Designing an antibody against the halobacterial regulator TrmB

How does an antibody take hold of a surface that water already suits so well? This site on TrmB, a sugar-specific transcriptional regulator from Halobacteria, is largely helical and rich in glutamates, with some arginines and few greasy side chains. Charged groups give up water when covered, and a binder has to repay that cost.

Target sequence: MDEETRAVLEEMPPSAKLVYKTLEYEGPLTQGELATESLLPSRTVRYALTTLTEEGVIEERLHIQDARKRLYSLSSEEHATADSDIAVDEPS

Starting antibody Fv: VH: EVKLEESGGGLVQPGRSMKLSCVASGFNFEFRNMNWVRQSPEKGLEWIAQIRVGLGEDETYYSDSVKGRFTISRDDSKSSVYLQMKNLRSEDMGIYYCTWMGYRKSNWGQGTSVTVSS VL: DVVMTQTPLSLPVSLGDQASISCRSSQSLLRSSGINNLHWYLQKPGQSPKLLIHRASYRASGVPDRFSGSGSGTDFTLKISRVEAEDLGVYFCSQKSNYRYTFGGGTKLELK

Co-folded model of the target and the binder:
């Protein structure tokens, strides 16, 4: 966890920290999977995802198998490279 | 590809009303706090209003210069955010941008021009 | 309200020059966590603003390393080590506090 991400998380509500830690432990998840794994109400997960995405500490990608869904993961790609050729979509 | 497209600008007389629209695509609009920012030669960039995703109802915030005259709203089913402007003044003239201002990324539309003149 | 003051208002340069732009805030932007909520945008001619530097010193994705940001509290600086033609435009600093944003007045980087 880099210094900027740590500082941002320190100032967040417990529910947002829990969503972040759930993604850290479980890897990429949809909103529905996050609600299940974190034991938070769906509206709380939505609020947390909105805040975490705005802060840039998580990323949103199209789900590979179902384009109606979004997959959330930690922002692990904060190097100076604008183009990451690793993913199918443009994660960073 | 993220796109934000503003519309609804044009010429309006002082004291009249105008409604701006912004249509979004390329991200999960429901999970975004959206803003209006205007730009004029005299004042540069000026933040106007934000609509935030709340735990219950959405939360709205306004600059002091427009509070009580402007209303921001959204329709998630249309991926759209709106700015209702009432009692327009000459200082409201400018280019109005719809924007998502993330702390590590931002997305801005191309703007819609508002001219307040008799 | 947090007032953001940029200097200079206009910065004429030759290509290859170094450039330095100052931004000062009326209140400290340093948070208890140690980060500064100061951001830099570039608006190229005919375009909307684009994020360049976030939190005083972090380059946004795709921003060349000739751009660097520094400073803390109330005094911040954006530097361009070697100006290229694509760098011309208006630079704005901004801050966000209490869900409200304020912007500096802009610095126009232009050829002399």
């Amino acid at each position: 966890m880099d210094e900027e991400t740590r500082a941002v998380l320190e100032e967040m509500p417990p529910s947002a920290k829990l969503v972040y830690k759930t993604l850290e432990y479980e890897g990429p998840l949809t909103q529905g999977e996050l609600a299940t794994e974190s034991l938070l109400p769906s509206r709380t997960v939505r609020y947390a995802l909105t805040t975490l995405t705005e802060e840039g500490v998580i990323e949103e990608r199209l789900h590979i198998q179902d384009a109606r869904k979004r997959l959330y993961s930690l922002s692990s790609e904060e190097h100076a490279t604008a183009d990451s050729d690793i993913a199918v979509d443009e994660p960073s | 590809e993220v796109k934000l497209e503003e519309s609804g600008g044009g010429l309006v007389q002082p004291g009249r009303s105008m409604k701006l629209s912004c249509v979004a695509s390329g991200f999960n609009f429901e999970f975004r706090n959206m803003n209006w920012v205007r730009q004029s030669p005299e004042k540069g960039l000026e933040w106007i209003a934000q609509i935030r995703v709340g735990l219950g109802e959405d939360e709205t915030y306004y600059s002091d210069s427009v509070k009580g005259r402007f209303t921001i709203s959204r329709d998630d089913s249309k991926s759209s955010v709106y700015l209702q402007m009432k009692n327009l003044r000459s200082e409201d003239m400018g280019i109005y941008y719809c924007t998502w201002m993330g702390y590590r990324k931002s997305n801005w539309g191309q703007g819609t021009s508002v001219t307040v003149s008799s | 309200d947090v007032v953001m003051t940029q200097t200079p208002l206009s910065l004429p340069v030759s290509l290859g020059d170094q450039a330095s732009i100052s931004c000062r805030s009326s209140q400290s932007l340093l948070r208890s966590s140690g980060i500064n909520n100061l951001h830099w945008y570039l608006q190229k001619p005919g375009q909307s603003p684009k994020l360049l530097i976030h939190r005083a010193s972090y380059r946004a994705s795709g921003v060349p390393d000739r751009f660097s940001g520094s400073g803390s509290g109330t005094d911040f600086t954006l530097k361009i080590s070697r100006v290229e033609a694509e760098d011309l435009g208006v630079y704005f600093c901004s801050q966000k506090s209490n869900y409200r944003y304020t912007f500096g007045g802009g610095t126009k980087l232009e050829l002399k």

All structures and binding outcomes here are computational estimates, and none has been measured. H: and L: mark the antibody's heavy and light chains, each numbered sequentially, while unprefixed residues belong to the target. Each mutant is compared with the parent sequence, the best design up to that point.

1. H:R52 forms a salt bridge with E54, while L:S33 rests against A7 and hydrogen-bonds to E11. Would H:R52H+L:S33H tighten or loosen the predicted grip on the target? Loosen it. H:H52 only grazes Y47, and L:H33 bonds to E10 instead, leaving E11 to L:S32. Losing the bridge to a shorter, mostly neutral histidine is a plausible cause, though neither edit is isolated.

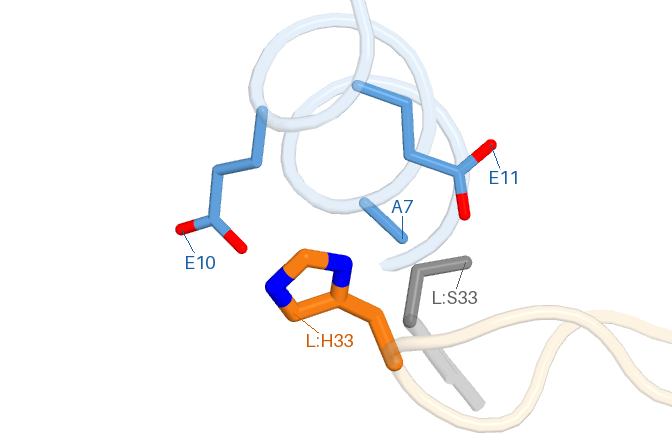
L:S33H is shown near A7, E10 and E11, with the old side chain gray, the new one orange and target residues blue. Each close-up shows one of several predicted models, with close polar atoms joined by dashes; the discussion ignores those that don't recur across predictions.

2. L:S33 offers E11 a small, neutral hydrogen-bonding partner. Would L:S33E be a stronger or a weaker candidate for binding? Far weaker, the prediction suggests. The mutant cannot be placed reliably on the target. A carboxylate here would probably be repelled by E10 and E11.

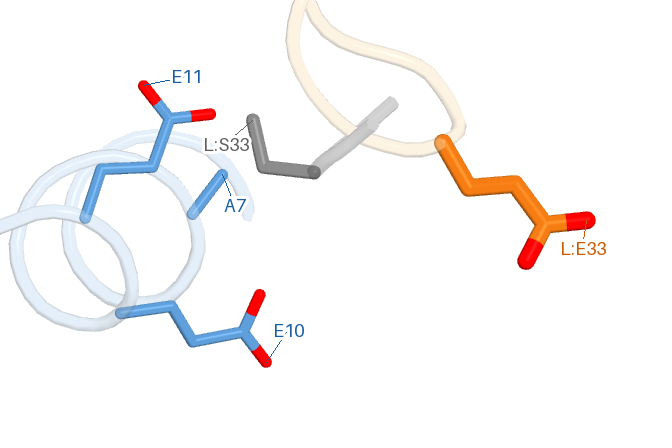
L:S33E is overlaid on the earlier pose, beside A7, E10 and E11.

3. H:V53, in CDR-H2, nestles against R46 and T50. Is the modelled effect of H:V53T on affinity positive, negative or null? Strongly negative. Threonine keeps only a glancing contact with T50, and the bridge from H:R52 to E54 disappears. The two side chains are nearly the same shape, so this spot likely needs valine's nonpolar surface.

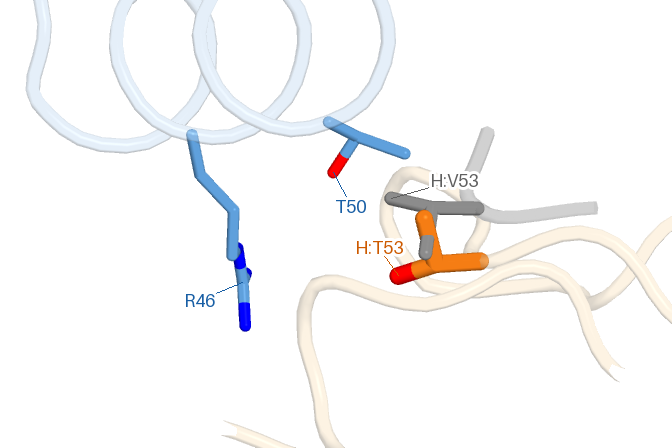
H:V53T is shown with R46 and T50.

4. H:R104, in CDR-H3, forms a salt bridge with E4, lies against G56, and hydrogen-bonds to T5 and the E55 backbone. Does H:R104D reduce how well the binder holds on? Yes, the predicted hold is greatly reduced. Aspartate finds no lasting partner, the pose shifts, and L:H54 and L:R55 lose contacts with E4. Reversing the charge amid so many acids probably causes repulsion.

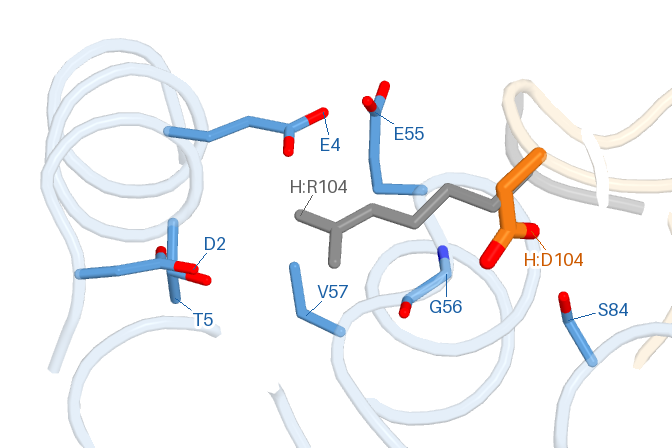
H:R104D is shown with target residues including E4, T5, E55 and G56.

5. H:K105 has no consistent contact with the target, while L:R31 makes a salt bridge with E11. Is H:K105R+L:R31K a weaker or stronger partner? Much weaker, it appears from the model. No dependable complex emerges, although both edits preserve charge. Arginine's broad, flat tip may matter at E11, but the contacts cannot show which edit is responsible.

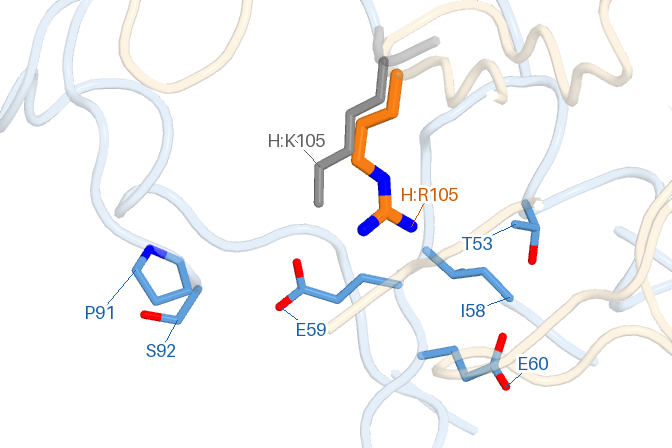
H:K105R is shown with target residues including T53, E59 and E60.

6. H:L55 leans on Y47, and H:M101 just brushes E54. Can I order H:L55Y+H:M101N without worrying about losing binding? No, binding is expected to drop sharply. The modelled arrangement becomes uncertain. Tyrosine may be too bulky beside Y47, or methionine may help support CDR-H3; this mutant cannot separate the two.

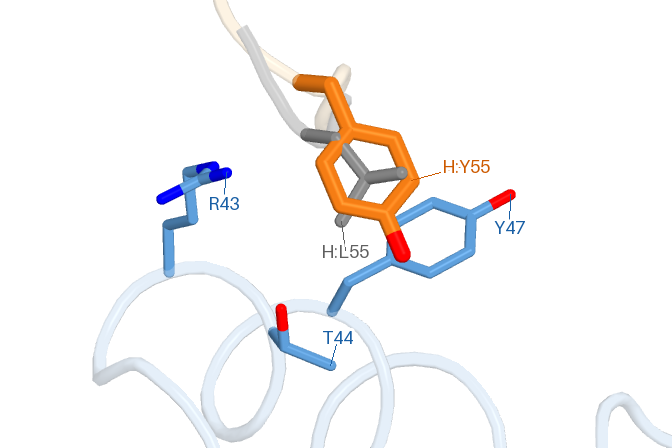
H:L55Y is shown near R43, T44 and Y47.

7. H:N28 touches R70 and hydrogen-bonds to Y72 and, through a backbone link, E60; H:R104 engages E4, T5, E55 and G56. Would H:N28L+H:R104N tighten or loosen the computed grip? Loosen it considerably. No trustworthy placement is found. Leucine's side chain cannot bond to Y72, and asparagine brings no positive charge to the E4 region, so either loss could contribute.

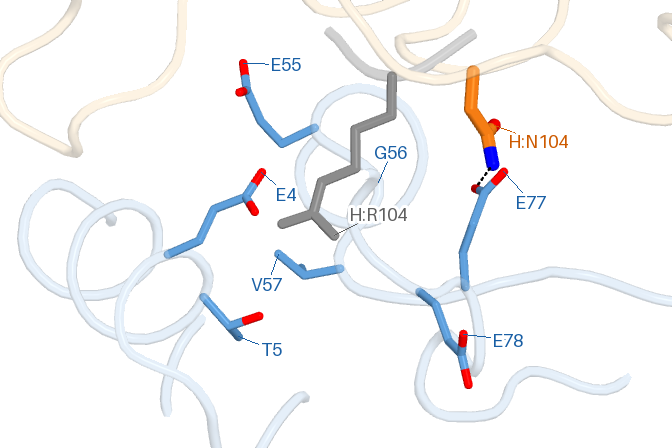
H:R104N is shown with target residues including E4, T5, E55 and G56.

8. H:R104 sits between E4 and E55, while L:S32 only skims E11. Would H:R104I+L:S32N be a stronger or a weaker candidate? Far weaker, by prediction. How it would sit on the target is unresolved. Placing uncharged, greasy isoleucine among acids is the likelier culprit, though the light-chain edit may share the blame.

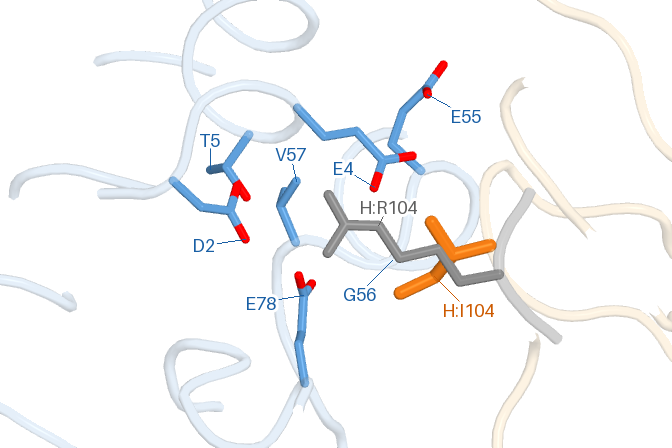
H:R104I is overlaid on the earlier pose, near E4, T5, E55 and G56.

9. H:L55 contacts Y47, and L:S33 contacts A7 and E11. Is the modelled effect of H:L55P+L:S33N on affinity positive, negative or null? Positive, and this becomes the parent sequence. Proline still meets Y47, while L:N33 keeps the E11 hydrogen bond and adds one to the A7 backbone. R43 joins the interface through backbone hydrogen bonds with H:G54 and H:G56 and a salt bridge with H:D58, although H:N28 and L:R31 lose some packing. Proline may hold CDR-H2 in a shape that suits R43, but either edit could supply the gain.

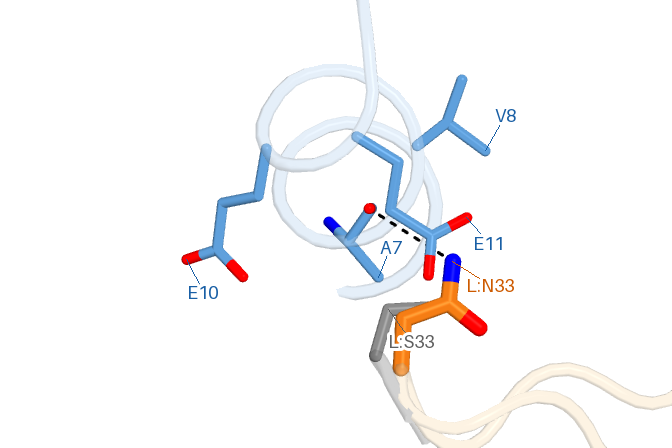
L:S33N is shown with A7, V8, E10 and E11.

10. H:R32 forms a salt bridge with E60, and L:K96 forms one with E54. Does H:R32E+L:K96S reduce how well the binder holds on? Yes, the predicted hold falls steeply. The complex can no longer be modelled with confidence. One edit sets an acid against E60 and the other takes a countercharge from E54, and both are plausibly costly.

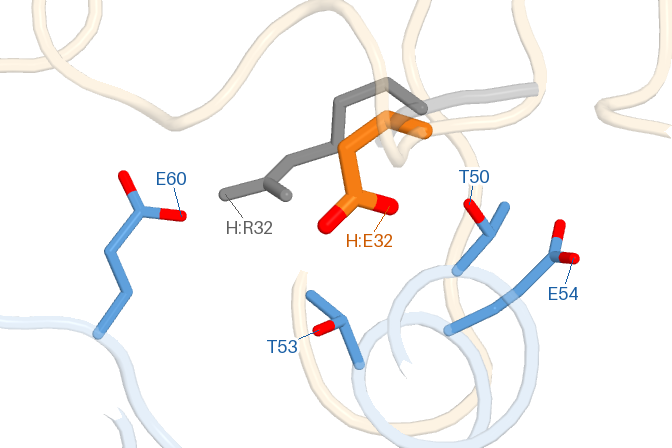
H:R32E is overlaid on the earlier pose, beside T50, T53, E54 and E60.

11. H:D58 pairs with R43, and H:R104 pairs with E4 while also touching T5, E55 and G56. Is H:D58M+H:R104K a weaker or stronger partner? Weaker, it appears from the model. Lysine bridges to E4 and E78 and bonds to the G56 backbone, but methionine merely grazes R46. The bridge to R43 and the neighbouring backbone bonds all vanish, suggesting that the cost lies in CDR-H2.

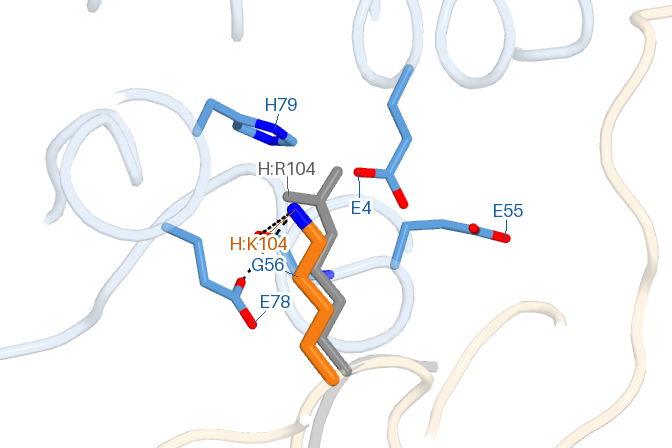
H:R104K is shown near E4, E55, G56 and E78, with the old binder overlaid on the new pose.

12. The ring of H:F31, in CDR-H1, lies among Q31, R46, L49 and Y72. Can I order H:F31N without worrying about losing binding? Yes, binding is expected to improve, and this becomes the parent sequence. Asparagine hydrogen-bonds to Q31 and Y72 and makes a backbone bond with T50, while H:E57 replaces H:G56 in bonding to R43. The amide probably satisfies polar groups that the ring could only cover.

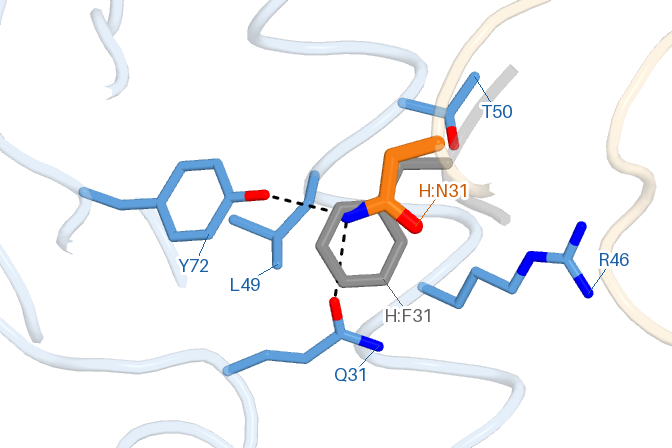
H:F31N is shown with Q31, R46, L49, T50 and Y72.

13. H:R32 touches T53 and bridges to E60; H:Y103 lies against E54 and E55, bonding backbone to backbone with E54. Would H:R32Y+H:Y103N tighten or loosen the predicted grip? Neither, likely, so the parent sequence stays. Tyrosine keeps the T53 contact and hydrogen-bonds to E60, while asparagine retains the backbone link and bonds to E55. H:N28 gains a bond to Q31, and H:E57 loses its bond to R43. Neutral donors may suffice at both positions, or a gain may offset a loss.

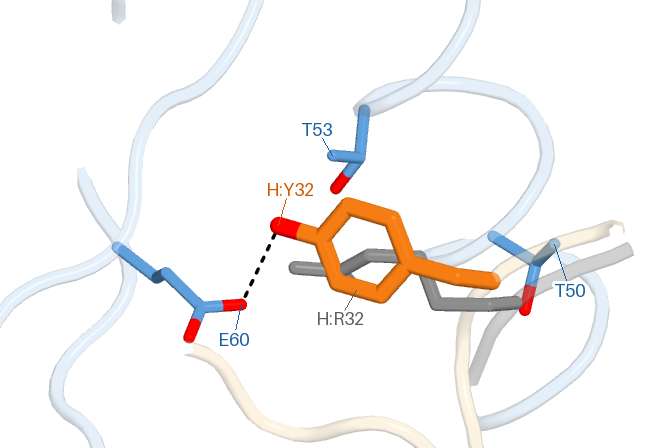
H:R32Y is shown with T50, T53 and E60.

14. H:R104 still bridges to E4 and contacts T5, E55 and G56. Would H:R104K alone be a stronger or a weaker candidate? Neither; it seems equivalent in the prediction and is not carried forward. Lysine touches G56 and bonds to its backbone, but the E4 bridge goes, as do some light-chain contacts with E4. Positive charge in this region therefore seems to matter more than any particular bond. This also points to H:D58M as the liability in mutant 11, although that had a different parent sequence.

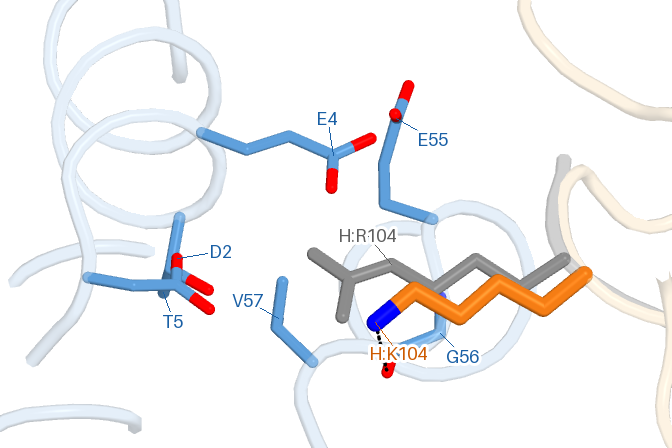
H:R104K is shown with target residues including E4, T5, E55 and G56.

15. H:G56 only brushes R43, while H:Y103 lies against E54 and E55 and shares a backbone bond with E54. Is the modelled effect of H:G56E+H:Y103T on affinity positive, negative or null? Positive, and both edits are kept. Threonine preserves the backbone bond and hydrogen-bonds to E55, and H:R104 gains a bond to the G56 backbone. H:E56 hardly reaches R43, though it may attract it from a distance. Asparagine made the same contacts as threonine in mutant 13 without a net gain, so contacts alone do not explain the improvement.

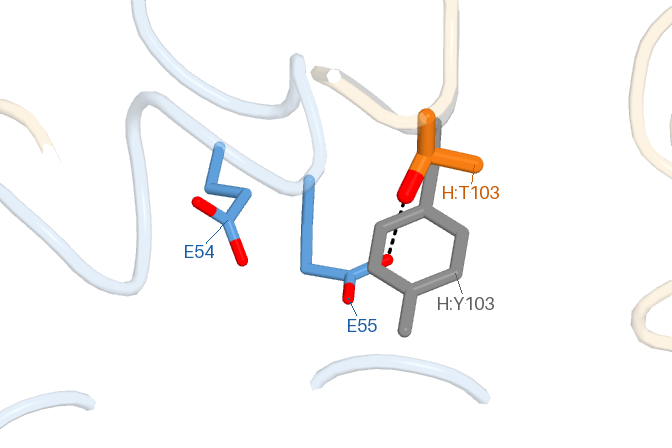
H:Y103T is shown with E54 and E55.

The best design overall is mutant 15, which carries H:F31N+H:L55P+H:G56E+H:Y103T+L:S33N. It is predicted to bind far better than the starting antibody, with a confidently modelled interface.

Final antibody Fv: VH: EVKLEESGGGLVQPGRSMKLSCVASGFNFENRNMNWVRQSPEKGLEWIAQIRVGPEEDETYYSDSVKGRFTISRDDSKSSVYLQMKNLRSEDMGIYYCTWMGTRKSNWGQGTSVTVSS VL: DVVMTQTPLSLPVSLGDQASISCRSSQSLLRSNGINNLHWYLQKPGQSPKLLIHRASYRASGVPDRFSGSGSGTDFTLKISRVEAEDLGVYFCSQKSNYRYTFGGGTKLELK

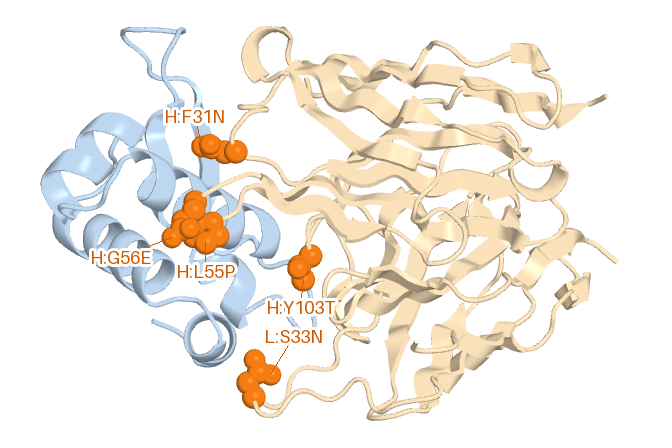
The final complex is shown with the target pale blue, the binder pale orange and side chains that differ from the start as orange spheres.

So what does this target want from a binder? The predictions favor positive charge facing its glutamates: arginine or lysine at H:104 near E4, L:R55 at E4 and E55, H:R52 and L:K96 at E54, and L:R31 at E11. At E60, H:R32 serves, though tyrosine may do as well. The basic patch calls for the opposite, with H:D58 and the CDR-H2 backbone meeting R43, and H:D76 meeting R46.

Between these charges, the predictions favor small, neutral hydrogen-bonding side chains, most clearly asparagine at H:31 for Q31 and Y72. Asparagine at L:33 and threonine at H:103 fit the same pattern, though each arrives with another edit. Nonpolar contact comes from H:V53 against R46 and T50, H:P55 against Y47, and H:W100, never varied, against T53 and E54.

The clearest things to avoid are acids at L:33 or H:104 and a hydroxyl at H:53. Paired edits also argue against an acid at H:32, an uncharged H:104, tyrosine at H:55, and giving up the salt bridges to E54 or R43.